Researcher: The target is a DUF5082 domain-containing protein from Bacillota.

Target sequence: MTLASYYSLLRKKGEELQRVYHCEAKLLNSQAEFQAYQRFVMEPELSSNTWDGKKAEKFQQIRHEDMLESYQDMMEQQFSVVFDQLSAKANDIKEEINLIRQMIAQLEAQQAEQ

Starting minibinder: EDLDEALKRLLERLMEFIRHIEEKGESVDDPESRERLERLYKRLRSMFKKLQKIIEEMWEEEEEDDDE

Modelled complex:
């Protein structure tokens, strides 16, 4: 590869790393939206125990049991796995950038000897 | 597990949750409870679409860098 090609690749990898960081920030905001909304998922906003208590009680129990388990799994496990993989991807890109910089340094040293 | 699999699983779990909310809303007779479940469904669906767009844009950009 030419020296110009290595500089072009370095620029592309830097842009790729920035996109990973930008994606991470967007996903953190998305996670925060779901976390803030957790109150509405878990909260029994309509307490009607006095006029329709059996229906309201059964509805609250069904909603709480199924929704809580599913929602907590999504928040605690699925997002965490995604963030771990984003961190791994960023580290891989950083390693590639370091290798490209080493190749550039070698070629520039060779050209200086000429 | 790689990033693509993790993102796919996240979307699948969220979609399952949203479908669960939709199904419960269809079976609830109380008008006020149904309305609250519908508002919950609509907001979660909106948040899901935003998340899906973020992920799809990331995959689109990744394909451009790798292929071209």
């Amino acid at each position: 590869m030419t020296l110009a090609s290595y500089y072009s690749l370095l620029r592309k990898k830097g842009e790729e790393l920035q996109r990973v960081y930008h994606c991470e920030a967007k996903l953190l905001n998305s996670q925060a939206e779901f976390q803030a909304y957790q109150r509405f998922v878990m909260e029994p906003e309509l307490s009607s125990n006095t006029w329709d208590g059996k229906k309201a009680e059964k509805f609250q129990q069904i909603r709480h049991e199924d929704m809580l388990e599913s929602y907590q799994d999504m928040m605690e496990q699925q997002f965490s796995v995604v963030f771990d993989q984003l961190s791994a991807k960023a580290n891989d890109i950083k390693e590639e950038i370091n290798l490209i910089r080493q190749m550039i340094a070698q070629l520039e040293a060779q050209q200086a000897e000429q | 597990e790689d990033l693509d699999e993790a993102l796919k699983r996240l979307l699948e779990r969220l979609m399952e949750f949203i479908r669960h909310i939709e199904e419960k809303g269809e079976s609830v007779d109380d008008p006020e409870s149904r309305e609250r479940l519908e508002r919950l469904y609509k907001r979660l669906r909106s948040m899901f679409k935003k998340l899906q767009k973020i992920i799809e844009e990331m995959w689109e950009e990744e394909e451009e860098d790798d292929d071209e």

Modeller: All the structures and binding effects here come from computation rather than measurement.

Researcher: What does the first round, His20Gln/Glu68Ala, do to the binder?

Modeller: It gives a predicted gain and becomes the baseline. The binder's His20, in helix 1, rests against target Asp66, whereas Gln20 just brushes target Met67. At the binder's tail, residue 68 grazes target Lys12 before and after. These faint contacts don't explain the gain, and neither swap can be credited alone.

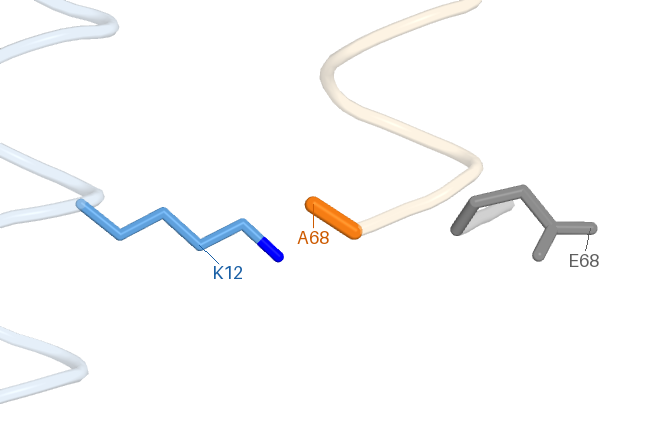
Glu68Ala near target Lys12, with the old side chain gray, the new one orange and the target blue. Dashes in these pictures mark polar contacts in a single prediction; the text goes by what most predictions agree on, which may be fewer bonds.

Researcher: Building on that, what about Glu23Asp/Trp59Val?

Modeller: Predicted binding is essentially unchanged, so the baseline stays. One swap shortens an acid in helix 1 and the other removes a large ring from helix 2, but neither position keeps a lasting contact with the target in either form.

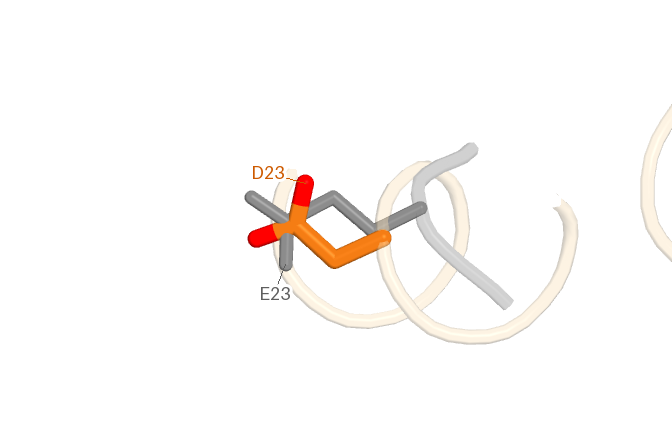
Glu23Asp, with no target residue close enough to draw.

Researcher: And Arg9Asn/Leu40Met?

Modeller: The prediction stays about level, and the pair is not kept. Binder residue 9 only skims target Gln78 either way. In helix 2, Met40 retains leucine's contact with target Val41 and trades Phe40 for Tyr37, so another flexible hydrophobic side chain seems acceptable on this patch.

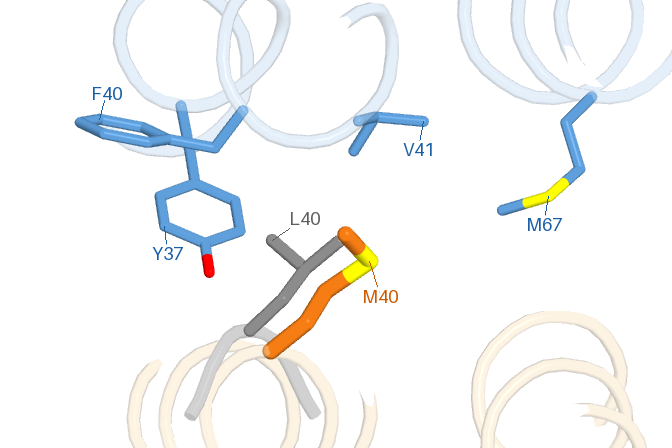
Leu40Met among target Tyr37, Phe40, Val41 and Met67.

Researcher: How does Arg9His/Ser33Ile fare?

Modeller: It is predicted to bind much more weakly. The binder's Ser33, in helix 2, hydrogen-bonds to the backbone of target Glu45. Isoleucine's side chain cannot do that, and lies against target Trp51 and Lys55 instead. Binder His9 gains a hydrogen bond to target Gln78. Losing the small polar serine may be the cost, though the swaps aren't separated.

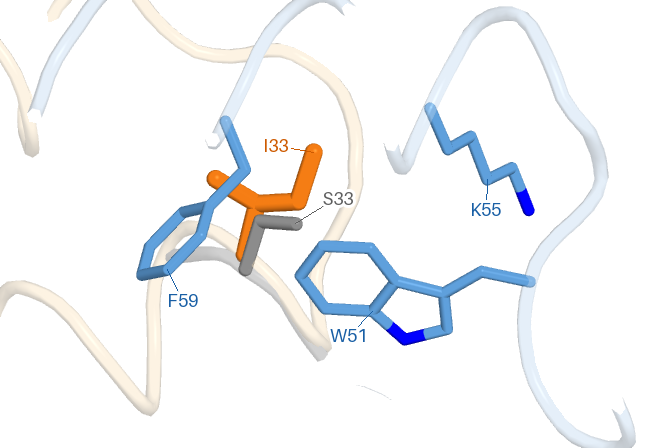
Ser33Ile near target Trp51, Lys55 and Phe59, with the old binder laid onto the new pose.

Researcher: What happens with Arg9Gln/Arg13Gln?

Modeller: That brings a predicted loss. In helix 1, the binder's Arg13 forms a salt bridge with target Asp73 while lying along Met74 and Gln78. Neutral Gln13 keeps the packing but loses the bridge. As binder residue 9 remains only marginally in touch, the missing charge pair is the likelier cause.

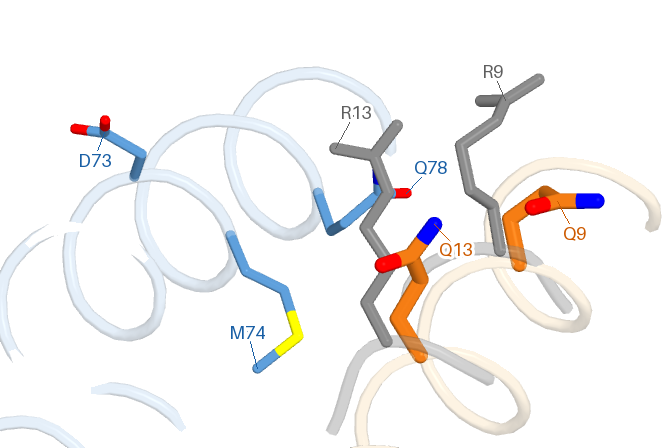
Arg13Gln and Arg9Gln beside target Asp73, Met74 and Gln78.

Researcher: What comes of Ala6Leu/Gln20Thr?

Modeller: A large predicted loss. The binder's Ala6 sits against target Val82, while the bulkier leucine meets Val81 and Gln85 instead. Binder Thr20 loses the light touch on target Met67, and binder Arg13 and Phe17 both leave target Met74. Extra bulk at position 6 may unseat helix 1, or threonine's branched side chain may suit the helix poorly.

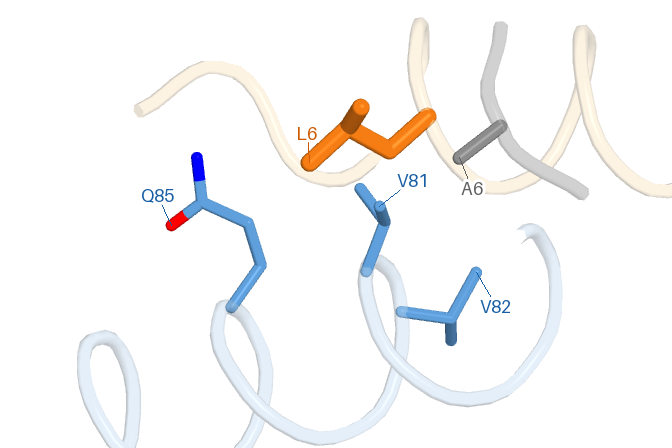
Ala6Leu beside target Val81, Val82 and Gln85.

Researcher: And Ala6Gly/Glu57Tyr?

Modeller: This design is also predicted to bind far more weakly. Without alanine's methyl group, binder Gly6 hardly reaches target Val82, and glycine tends to loosen helices. Binder Tyr57 gives up glutamate's salt bridge to target Lys26 and finds no stable partner. Nearby, binder Glu62 loses its bridge to target Lys89. Either swap could be responsible.

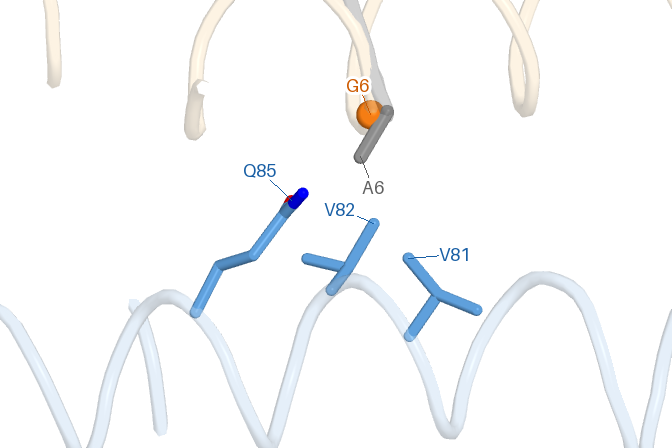
Ala6Gly beside target Val81, Val82 and Gln85.

Researcher: Where does Glu1Phe/Met58Ser land?

Modeller: Well below the baseline, with a large predicted loss. The backbone hydrogen bond between binder residue 1 and target Gln85 disappears. In helix 2, Ser58 still touches target Cys23 but offers much less hydrophobic surface than methionine. That may loosen this end of the helix, where binder Glu61 stops lying against target Arg19 and binder Glu62 loses target Lys89.

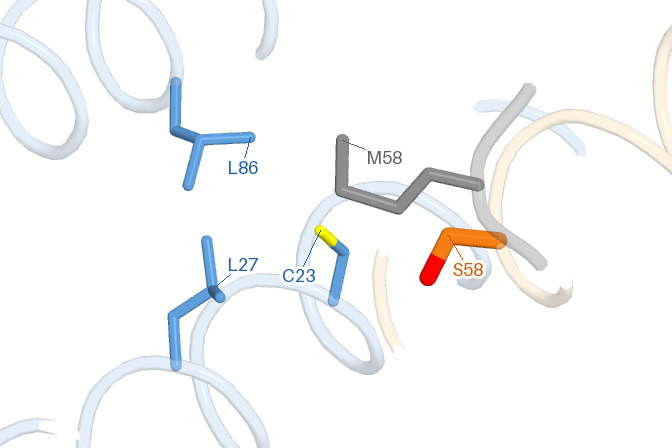
Met58Ser near target Cys23, Leu27 and Leu86.

Researcher: What does Arg36Thr/Arg43Lys do?

Modeller: Predicted binding becomes much weaker. In helix 2, residue 36 moves from target Glu45 to Phe40, Glu43 and Pro44, while the binder's Lys43 stays against target Tyr37 without arginine's hydrogen bond. The whole binder shifts, separating its Leu14, Phe17 and Ile21 from target Phe34, Met74 and Met67, respectively. Those lost hydrophobic contacts may matter more than the local changes.

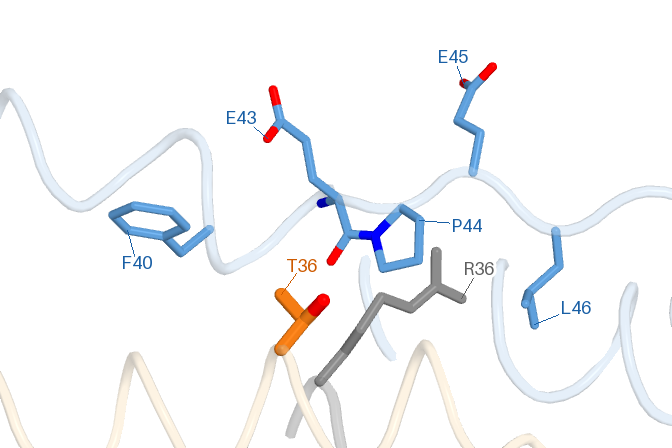
Arg36Thr near target Phe40, Glu43, Pro44, Glu45 and Leu46.

Researcher: How about Gln20Leu/Asp65Glu?

Modeller: It is predicted to bind more weakly. Binder Leu20 makes fuller contact with target Met67 but also sits against Asp66, a poor match for a nonpolar group. Binder Glu65 keeps the salt bridge to target Arg19 and, like aspartate, lies close to the similarly charged Glu16. Contact increases at both positions, so the cause of the loss is unclear.

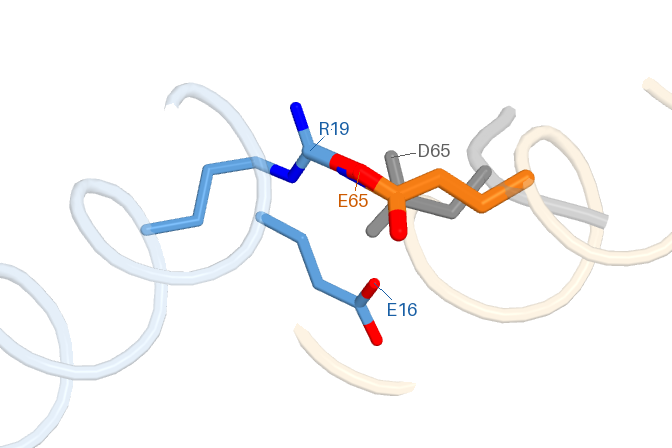
Asp65Glu beside target Glu16 and Arg19.

Researcher: What is the result for Leu3Val/Arg43Tyr?

Modeller: A predicted loss. Binder Val3 keeps leucine's contacts with target Gln85 and Leu86 and adds Lys89. Binder Tyr43 exchanges a hydrogen bond to target Tyr37 for bonds to the backbone of Glu33 and Phe34. The binder settles differently, again drawing its Leu14 off target Phe34 and its Phe17 off target Met74, which may outweigh the new bonds.

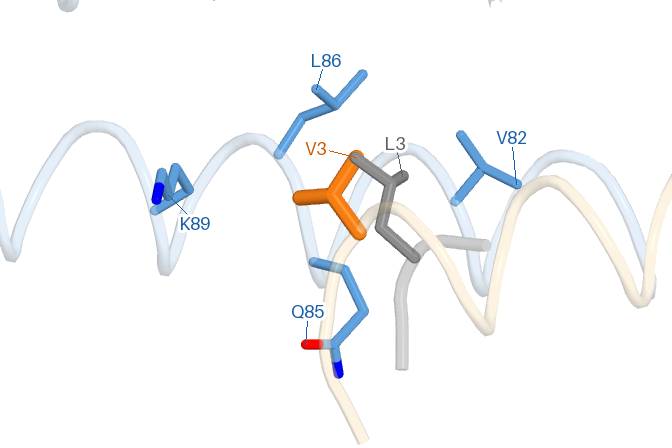
Leu3Val among target Val82, Gln85, Leu86 and Lys89.

Researcher: And Leu44Trp/Glu57Lys?

Modeller: This pair is predicted to bind more tightly and joins the baseline. The binder's Leu44, in helix 2, touches only target Phe34. Tryptophan spreads across target Phe34, Tyr37, Phe40 and Val41 and hydrogen-bonds to Tyr71, as suits a broad ring with a polar NH. Binder Lys57 replaces the salt bridge to target Lys26 with neighbouring positive charges. That looks unfavorable, so I infer that tryptophan drives the gain, although it isn't tried alone.

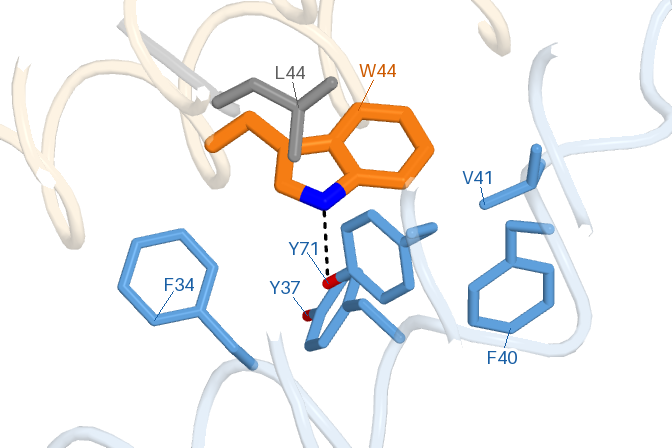
Leu44Trp among target Phe34, Tyr37, Phe40, Val41 and Tyr71.

Researcher: From that baseline, what does Leu7Phe/Leu10Phe give?

Modeller: The predicted loss is large. Both helix 1 positions keep their partners, with Phe7 adding target Leu86 and Phe10 adding target Val82. However, binder Ala6 loses a backbone hydrogen bond to target Gln78, and binder Arg13 loses its bridge to target Asp73. One or both rings may be too bulky for the helix to sit as before.

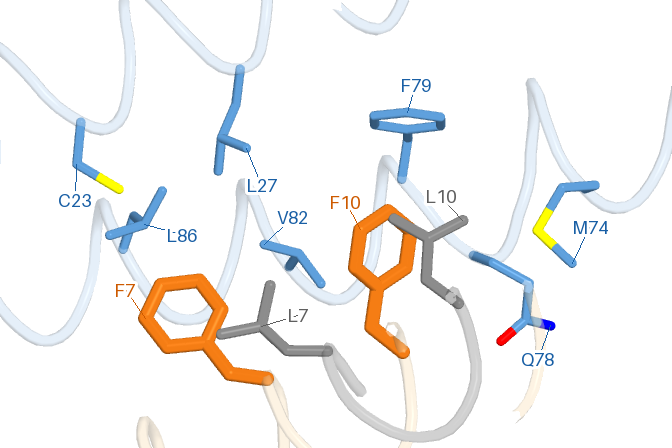
Leu7Phe and Leu10Phe with target residues including Gln78, Phe79, Val82 and Leu86.

Researcher: What about Phe17Leu/Glu32Lys?

Modeller: It is predicted to bind far more weakly. The binder's Phe17 spans target Val41, Met67, Tyr71 and Met74. The smaller leucine picks up target Ser70 but no longer reaches Val41 or Met67, and binder Ile21 and Lys24 lose target Val41 too. Binder residue 32 has no persistent contact either way, which points to the missing aromatic ring.

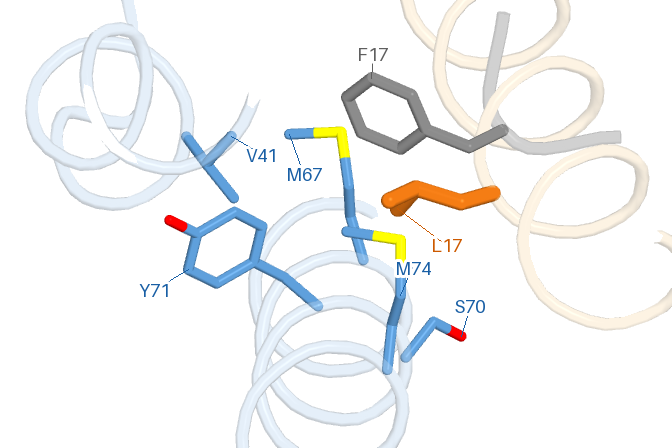
Phe17Leu among target Val41, Met67, Ser70, Tyr71 and Met74.

Researcher: How does Arg43Gln/Leu51Ile turn out?

Modeller: It produces a large predicted loss. In this baseline, binder Arg43 forms a salt bridge with target Glu33. Glutamine loses it, though it hydrogen-bonds to target Tyr37. Binder Ile51, branched nearer the backbone than leucine, leaves target Phe34 for Leu27 and Phe79, and the binder changes position. Lost charge, altered shape or both could account for the result.

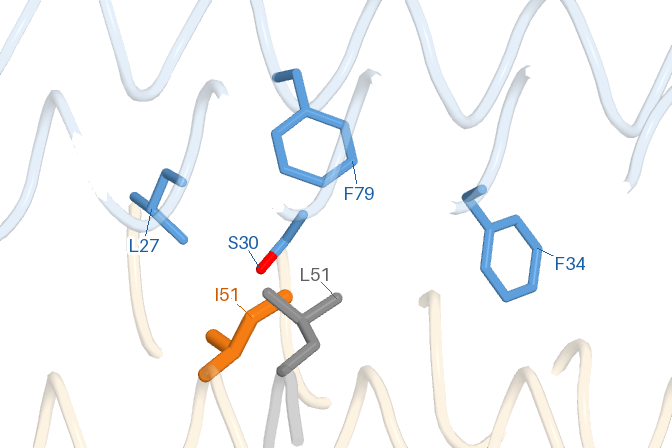
Leu51Ile near target Leu27, Ser30, Phe34 and Phe79.

Researcher: And Leu7Phe/Arg43Lys?

Modeller: Predicted binding holds about steady, so the baseline stands. Binder Lys43 preserves both the bridge to target Glu33 and the contact with Tyr37. Binder Phe7 stays on target Val82 and adds Leu27. Its tolerance here suggests that the loss with Leu7Phe/Leu10Phe comes from Phe10 or from having both rings together.

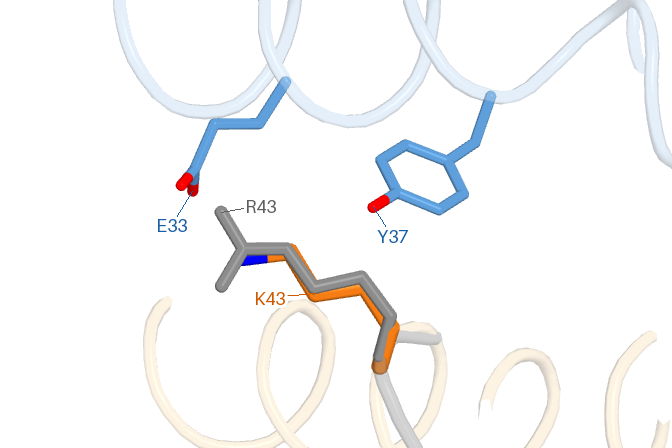
Arg43Lys beside target Glu33 and Tyr37.

Researcher: What happens with Arg43Lys/Glu61Gln?

Modeller: There is no appreciable predicted change, and the pair is not carried forward. Binder Lys43 again stands in for arginine at target Glu33 and Tyr37. Binder Gln61 still lies against target Arg19 but loses the salt bridge, which seems dispensable, perhaps because binder Asp65 also pairs with that arginine.

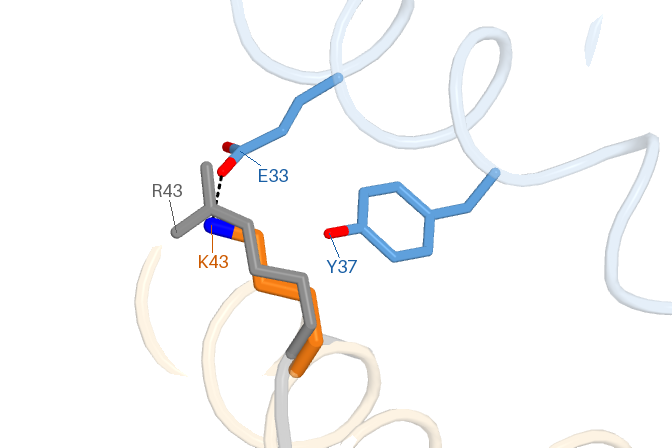
Arg43Lys with target Glu33 and Tyr37.

Researcher: Which design is best overall?

Modeller: The one carrying His20Gln/Leu44Trp/Glu57Lys/Glu68Ala. It is predicted to bind much more tightly than the start, with a confidently modelled interface.

Final sequence: EDLDEALKRLLERLMEFIRQIEEKGESVDDPESRERLERLYKRWRSMFKKLQKIIEKMWEEEEEDDDA

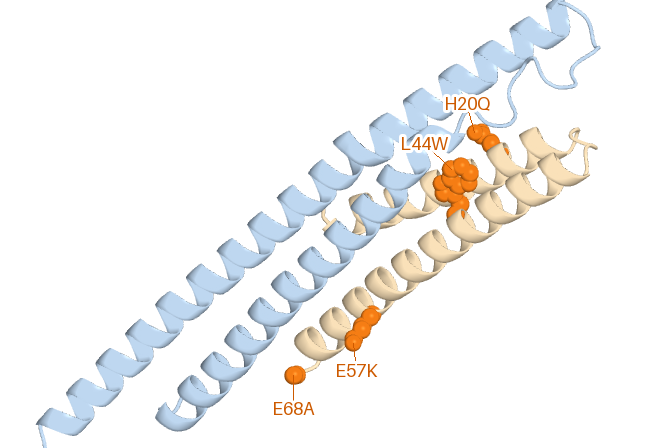
The whole final complex, with the target pale blue, the binder pale orange and side chains that differ from the start as orange spheres.

Researcher: So what does this target want from a binder?

Modeller: The predictions favor two helices presenting an aromatic centre, though paired swaps make each assignment an inference. Binder Trp44 covers target Phe34, Tyr37, Phe40 and Val41 and hydrogen-bonds to Tyr71, while binder Phe17 reaches from target Val41 to Met74. Around them, the favored binder keeps a small alanine at 6, leucines at 10, 14 and 51, and methionine at 58. Its positions 7 and 40 appear to accept other hydrophobic side chains.

At the edges, the predictions favor binder Arg13 opposite target Asp73, arginine or lysine at binder position 43 opposite target Glu33, and glutamine at binder position 20. The salt bridges from binder positions 57 and 61 seem expendable.

They argue against shrinking the binder's Phe17 or Met58, putting glycine or leucine at 6, crowding 7 and 10 with rings together, or replacing its Ser33 with isoleucine. New contacts are a poor trade in these predictions when they come with a shift that pulls helix 1 away from target Phe34 and Met74.